The target is Alkyl hydroperoxide reductase/Thiol specific antioxidant/Mal allergen, from Bacillaceae.

Target sequence: MELRDKQHFELSTISGDETFRLLDFKGTPLVLTFWVSWCPDCERDLKIKHELAQKIPGDELQFVMIHVTGRDTSTEAGKAFMQEKGYSFLSLSDRGTQIYDAWHCMTAPTTFIMDSNLTVLGRLNDKSSFEELMTAIGKAIQ

Starting antibody Fv, numbered sequentially along each chain: VH: QVQLVQSGAEVKKPGASVKVSCKAFGYTFTSHQIHWVRQAPGQGLEWVGWIRPKSGKTNYAQKFQGRVTMTRDTSISTAYMELSRLRSDDTAVYYCARVVGKYMALDIWGQGTMVTVSS VL: DIQMTQSPSSVSASVGDRVTIACRASESVFSMLNWYQQRPGKAPQLLIYAAKILQSGVPSRFSGSGSGTDFTLTINSLQPEDFATYYCQQTFGLHDTFGGGTKLEIK

Modelled complex:
């Protein structure tokens, strides 16, 4: 399934020091997560992904976070959250909700699991199980 | 035919070091982590750490930080675990094991290497 | 580190019995829990991974259940070759940990 033009992005990191395009991630399976700092479901979800990222090599699976600034308390809230937790995810700032809306997210967290060609193999929401996440990851790494 | 074959038993004095080898057969050595697990006589299993053969990256249990070094030689598909400043309570069988899958299961184990530390 | 507590530490049972072994994690490990069988004098062998999936070649009398912090290994219709020590292992945390083991003795 090909991505629509609106789903492509060029976003700055939450520190503001670098920019990334979606296509820069081609070549390695990708777990793309849209999140906000105040959401308990996002806090639980990011903890799980942090532990998985520590165990699965980054050249086999990459985790990228998109902080949905338009649904958070401030544009700085995502950076503050990551610093508080000591997480080292590659974290990008949405332009308000622009990319969140373009990917048709309905909840936070919303997760897309893609293979190395950026074909979406799975979509998860705040109600999705650990087993669903692991199944989608398994398909993407194939 | 997939197997891990370990070096032979070692007898060491306190304060010495030991280096145990683990040679892989029948699979692509660089595609799987190698874990080291030890078992003292009459005791349970104790995780020592892992090495990623492709990169050489390691992760050690806190108890062994500063005393264990895990290395590999990819040209001969062999992993190594070196434990220094040996004590009598390091007496154990040391196993290497291969990790498979995203649940990090140890699907193939070496036969074990008995390391005895006595004065 | 996530502590794994296994119970009982030992159990005696007869051939044909149903035996249940418990494993408890100090914090959630989700389904990242594996079970191993170690026969006397032998290396451990993988029995169950992902809490409940049987490794290839493992008899169907073995089953695993649970998620989060509480897990069980069940042996239906115990056989003489099941005399062994059983270990759980969590792999969710940065450092893996094993339970203390459960020694199964056949009466």

Every structure and binding outcome here is computed rather than measured.

## Mutant 1

Problem: How would heavy-chain p.Met104Leu with light-chain p.Ser31Lys/p.Thr91Gln change the interaction with the target?

Solution: It would greatly weaken the predicted interaction, so the starting design remains the reference. Originally, heavy-chain Met104 rests against target Lys55 and Ile56, light-chain Ser31 hydrogen-bonds to target Glu131, and the light-chain Thr91 backbone bonds to Lys55. The mutant has no reliable bound structure, leaving the cause unclear.

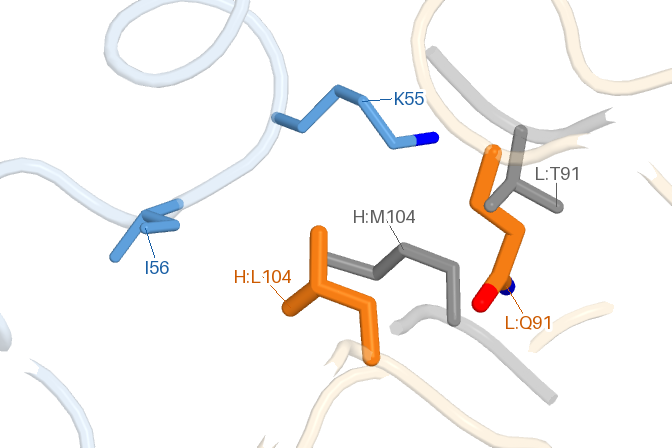
Heavy-chain p.Met104Leu and light-chain p.Thr91Gln near target Lys55 and Ile56, with old side chains gray, new ones orange and target residues blue. The close-ups each come from a single predicted structure, whose polar contacts are dashed; the description keeps to bonds found in a majority of the models.

## Mutant 2

Problem: Does heavy-chain p.Met104Phe with light-chain p.Gly93Ser weaken the interaction?

Solution: No, the modelled interaction tightens, and this becomes the reference. Heavy-chain Phe104 lies against target Lys55, as methionine did, while light-chain Ser93 keeps glycine's backbone hydrogen bond to that lysine. The ring may cover lysine's hydrocarbon stem better, but neither replacement is tested alone.

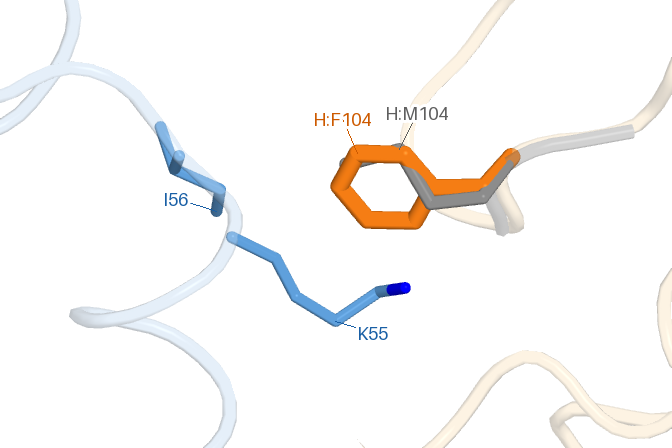
Heavy-chain p.Met104Phe near target Lys55 and Ile56.

## Mutant 3

Problem: Does heavy-chain p.Arg52Ile with light-chain p.Phe92Asn/p.Ser93Tyr improve or worsen binding?

Solution: It sharply worsens predicted binding. In the reference, heavy-chain Arg52 hydrogen-bonds to the target backbone at Gln54 and Lys55, and light-chain Phe92 covers target Ile48 and Glu51. No convincing complex emerges for the mutant. Losing that ring or crowding the light-chain Ser93 backbone bond could contribute.

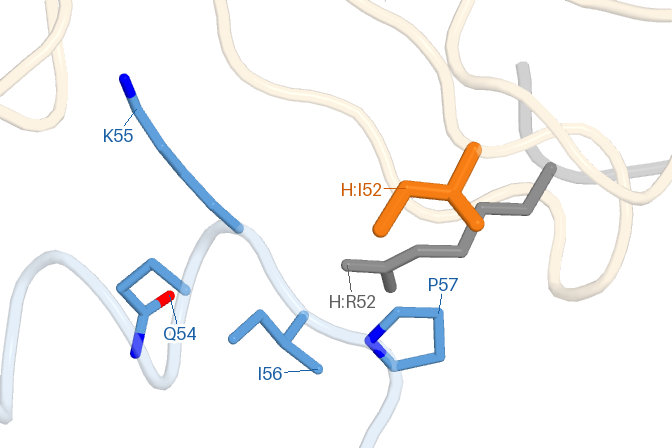
Heavy-chain p.Arg52Ile near target Gln54, Lys55 and Pro57.

## Mutant 4

Problem: Is the effect of heavy-chain p.Arg52Trp with light-chain p.Phe92Lys on affinity positive, negative or null?

Solution: Strongly negative in the prediction, which leaves the antibody's placement uncertain. Tryptophan probably cannot reproduce arginine's bonds to the target backbone, and charged lysine may suit target Ile48 poorly.

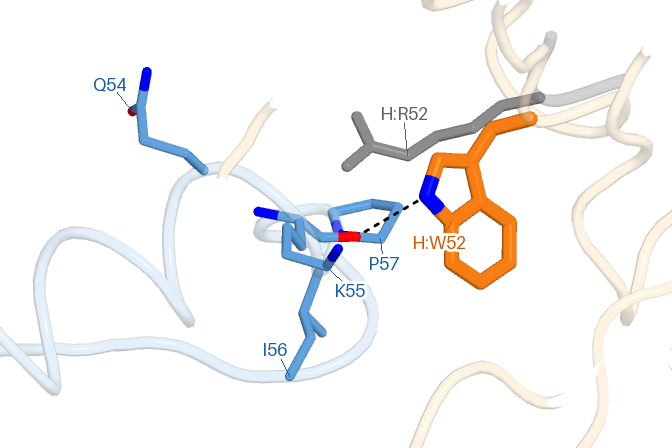
Heavy-chain p.Arg52Trp near target Gln54, Lys55 and Pro57.

## Mutant 5

Problem: If heavy-chain p.Tyr103Trp and light-chain p.Thr91Gln/p.Phe92Glu were made, would binding suffer?

Solution: Yes, predicted binding would suffer badly. Heavy-chain Tyr103 normally touches target Met134, but the mutant's contacts cannot be trusted. One possible cause is light-chain Glu92, which removes a ring and could repel target Glu51.

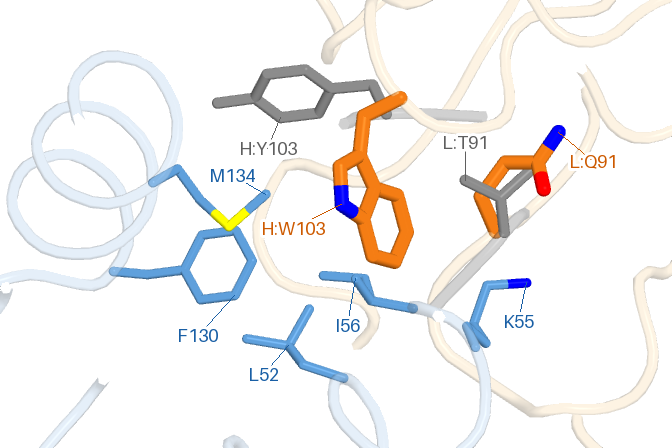
Heavy-chain p.Tyr103Trp and light-chain p.Thr91Gln, overlaid on the reference pose, near target Lys55, Phe130 and Met134.

## Mutant 6

Problem: Is heavy-chain p.Trp50Leu/p.Lys102Thr with light-chain p.Thr91Tyr worse at binding than the reference?

Solution: Yes, it is predicted to be far worse. Beforehand, heavy-chain Trp50 grazes target Gln54, and heavy-chain Lys102 meets target Met134 and Gly138. A bulky tyrosine might displace the light-chain backbone from target Lys55, though no dependable structure confirms this.

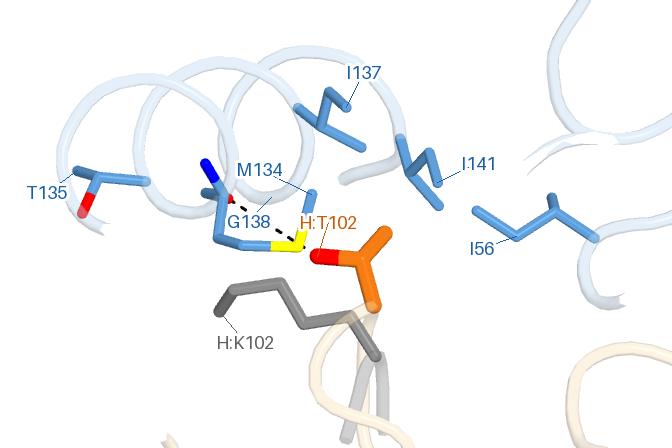
Heavy-chain p.Lys102Thr near target Met134, Ile137 and Gly138.

## Mutant 7

Problem: How would light-chain p.Phe30Leu/p.Ser31Ala change the interaction?

Solution: It would weaken the computed interaction severely, leaving no well-defined complex. Light-chain Phe30 spans target Ile48 and Phe130, which leucine may cover less well, and alanine lacks serine's hydroxyl for bonding to target Glu131.

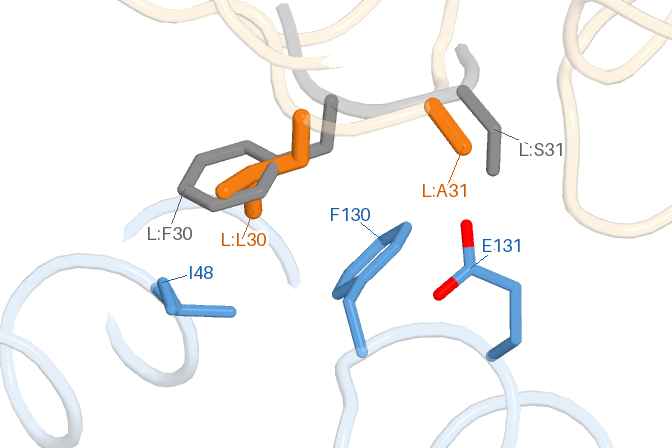
Light-chain p.Phe30Leu/p.Ser31Ala near target Ile48, Phe130 and Glu131.

## Mutant 8

Problem: Does heavy-chain p.Lys102Leu weaken the interaction?

Solution: No, the predicted interaction tightens greatly, and the replacement joins the reference. Where lysine met target Met134 and Gly138, leucine settles against target Ile137, and neighbouring heavy-chain Tyr103 gains contact with target Phe130. This nonpolar helix face apparently prefers a hydrophobic partner to a charged one.

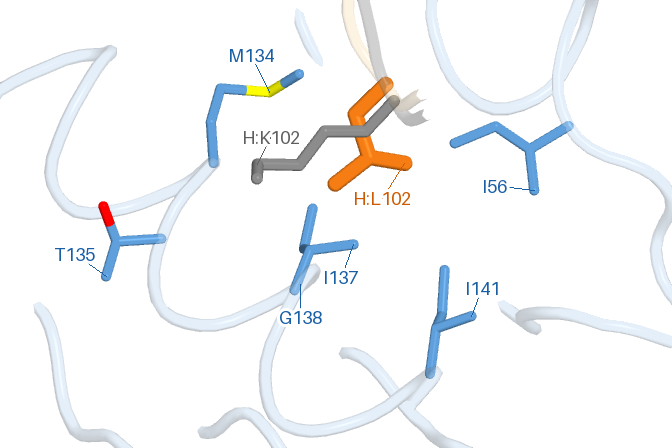
Heavy-chain p.Lys102Leu near target Met134, Ile137 and Gly138.

## Mutant 9

Problem: Does heavy-chain p.Phe104Tyr with light-chain p.Thr91Ile/p.Leu94Met improve or worsen binding?

Solution: It greatly worsens modelled binding. Heavy-chain Tyr104 adds hydrogen bonds to the target backbone at Lys55 and Ile56, and both light-chain positions keep their contacts. Heavy-chain Leu102 gains target Met134, while heavy-chain Tyr103 loses target Phe130. These shifts do not readily explain so large a drop.

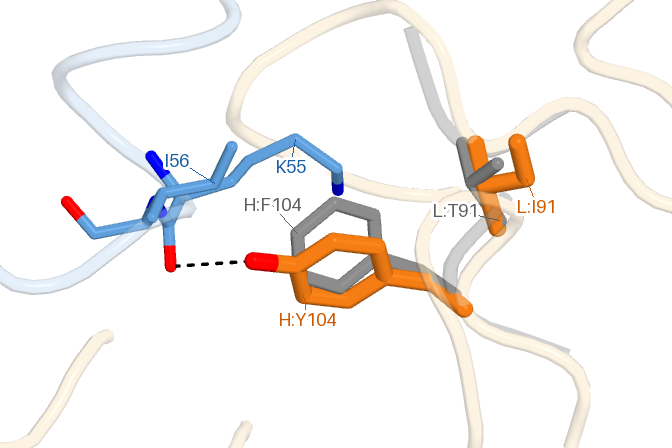
Heavy-chain p.Phe104Tyr and light-chain p.Thr91Ile near target Lys55 and Ile56.

## Mutant 10

Problem: Is the effect of heavy-chain p.Tyr103Val/p.Phe104Glu on affinity positive, negative or null?

Solution: The expected effect is strongly negative. Valine gives up tyrosine's contacts with target Phe130 and Met134, although heavy-chain Leu102 picks up the latter. Heavy-chain Glu104 forms a salt bridge with target Lys55, but light-chain Asp96 loses its own. Trading bridges probably cannot repay the loss of both rings.

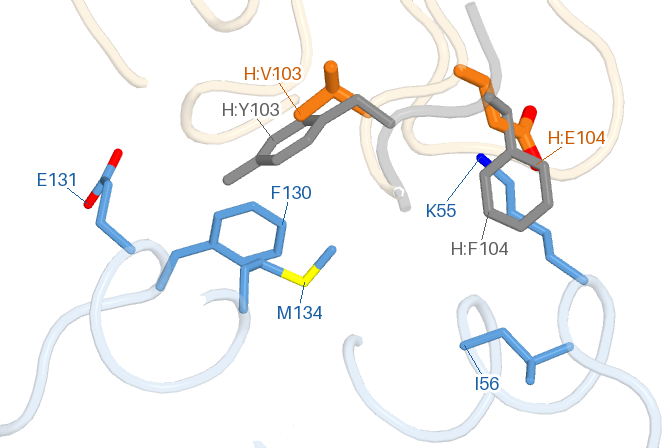
Heavy-chain p.Tyr103Val/p.Phe104Glu near target Lys55, Phe130 and Met134.

## Mutant 11

Problem: If heavy-chain p.Arg52Ala and light-chain p.Leu94Val were made, would binding suffer?

Solution: No, predicted binding would hold roughly steady, and the reference stays. Alanine loses arginine's bond to the target Lys55 backbone and only brushes target Pro57. Valine preserves leucine's backbone bond to target Glu51 and its contact with target Gln54. Heavy-chain Arg52 thus seems dispensable here, hinting that the light-chain replacements mattered in mutants 3 and 4.

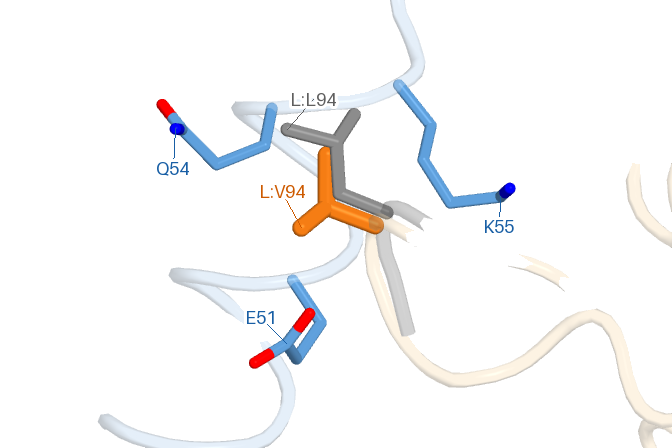
Light-chain p.Leu94Val near target Glu51, Gln54 and Lys55.

## Mutant 12

Problem: Is light-chain p.Ser31Leu worse at binding than the reference?

Solution: No, they are predicted to be comparable, and serine is retained. Leucine exchanges the hydrogen bond to target Glu131 for packing against target Phe130 and Glu131, apparently an even trade.

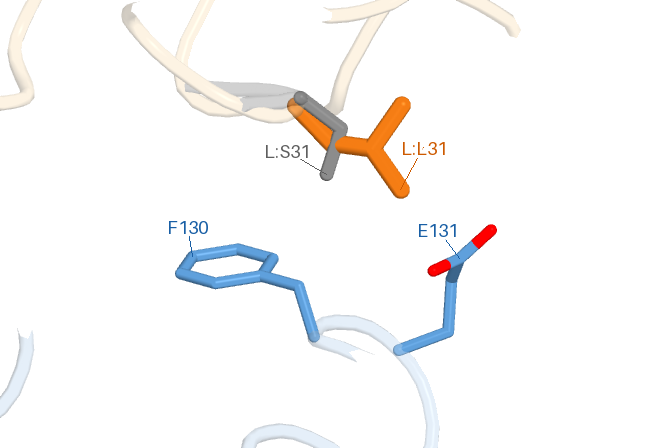
Light-chain p.Ser31Leu near target Phe130 and Glu131.

## Mutant 13

Problem: How would heavy-chain p.Leu102Asp with light-chain p.Phe30Leu change the interaction?

Solution: It would greatly weaken the modelled interaction. Heavy-chain Asp102 touches target Met134 instead of Ile137, bringing a presumably unfavorable charge to a nonpolar surface. Light-chain Leu30 still reaches target Ile48 and Phe130, but may share the blame, since it also appears in mutant 7.

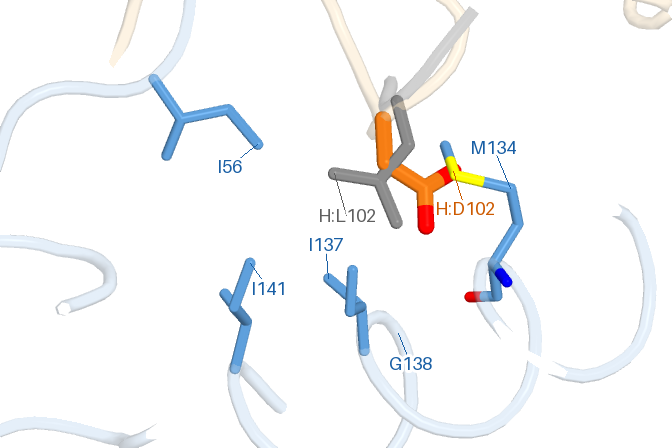
Heavy-chain p.Leu102Asp near target Met134 and Ile137.

## Mutant 14

Problem: Does light-chain p.Phe92Ile weaken the interaction?

Solution: Yes, the predicted interaction weakens sharply. Phenylalanine lies against target Ile48 and Glu51, whereas isoleucine merely skims target Glu51 and Lys55. The salt bridge from light-chain Glu27 to target Lys47 also disappears. Hydrophobicity alone seems insufficient without the ring's reach and flat shape.

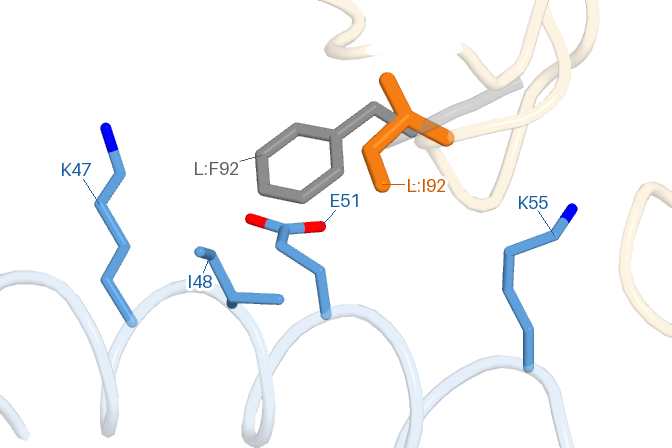
Light-chain p.Phe92Ile near target Lys47, Ile48 and Glu51.

## Mutant 15

Problem: Does heavy-chain p.Gln33Glu with light-chain p.Phe30Tyr/p.His95Gln improve or worsen binding?

Solution: It improves predicted binding and becomes the reference. Light-chain Tyr30 keeps a ring against target Ile48 and Phe130, while light-chain position 95 makes no lasting contact before or after. Heavy-chain Glu33 loses glutamine's bond to the target Lys55 backbone, and light-chain Leu94 loses its backbone bond to target Glu51. The contacts do not explain the gain, and no single replacement can be credited.

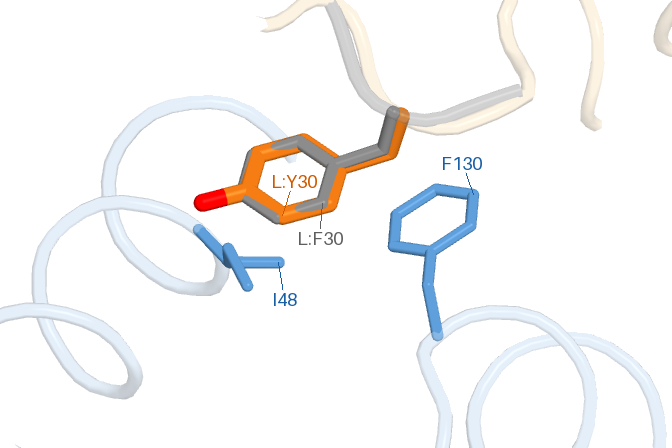
Light-chain p.Phe30Tyr near target Ile48 and Phe130.

## What the predictions favor

Mutant 15 is the best overall, with far better predicted binding than the start. It carries heavy-chain p.Gln33Glu/p.Lys102Leu/p.Met104Phe and light-chain p.Phe30Tyr/p.Gly93Ser/p.His95Gln.

Final sequence: VH: QVQLVQSGAEVKKPGASVKVSCKAFGYTFTSHEIHWVRQAPGQGLEWVGWIRPKSGKTNYAQKFQGRVTMTRDTSISTAYMELSRLRSDDTAVYYCARVVGLYFALDIWGQGTMVTVSS VL: DIQMTQSPSSVSASVGDRVTIACRASESVYSMLNWYQQRPGKAPQLLIYAAKILQSGVPSRFSGSGSGTDFTLTINSLQPEDFATYYCQQTFSLQDTFGGGTKLEIK

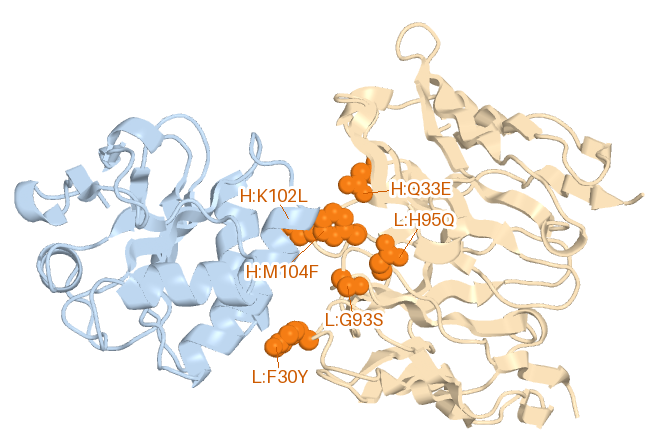
The final complex, with the target pale blue, the binder pale orange and side chains that differ from the start as orange spheres.

The predictions favor hydrophobic cover for the target's helices. The clearest cases are leucine at heavy-chain 102 (CDR-H3), against target Ile137, and phenylalanine at light-chain 92 (CDR-L3), against target Ile48 and Glu51. Combined replacements also suggest keeping an aromatic ring at light-chain 30, tyrosine at heavy-chain 103 and phenylalanine at heavy-chain 104.

Target Lys55 is the polar hub, held by light-chain Asp96 and the backbones of light-chain Thr91 and Ser93. Further salt bridges join light-chain Glu27 to target Lys47 and heavy-chain Lys54 to target Asp59. Heavy-chain 52 and light-chain 31 appear to allow some variation.

The predictions disfavor charge at heavy-chain 102 and losing the ring at light-chain 92. Larger residues at light-chain 91 also look risky, although they are only tested alongside other replacements.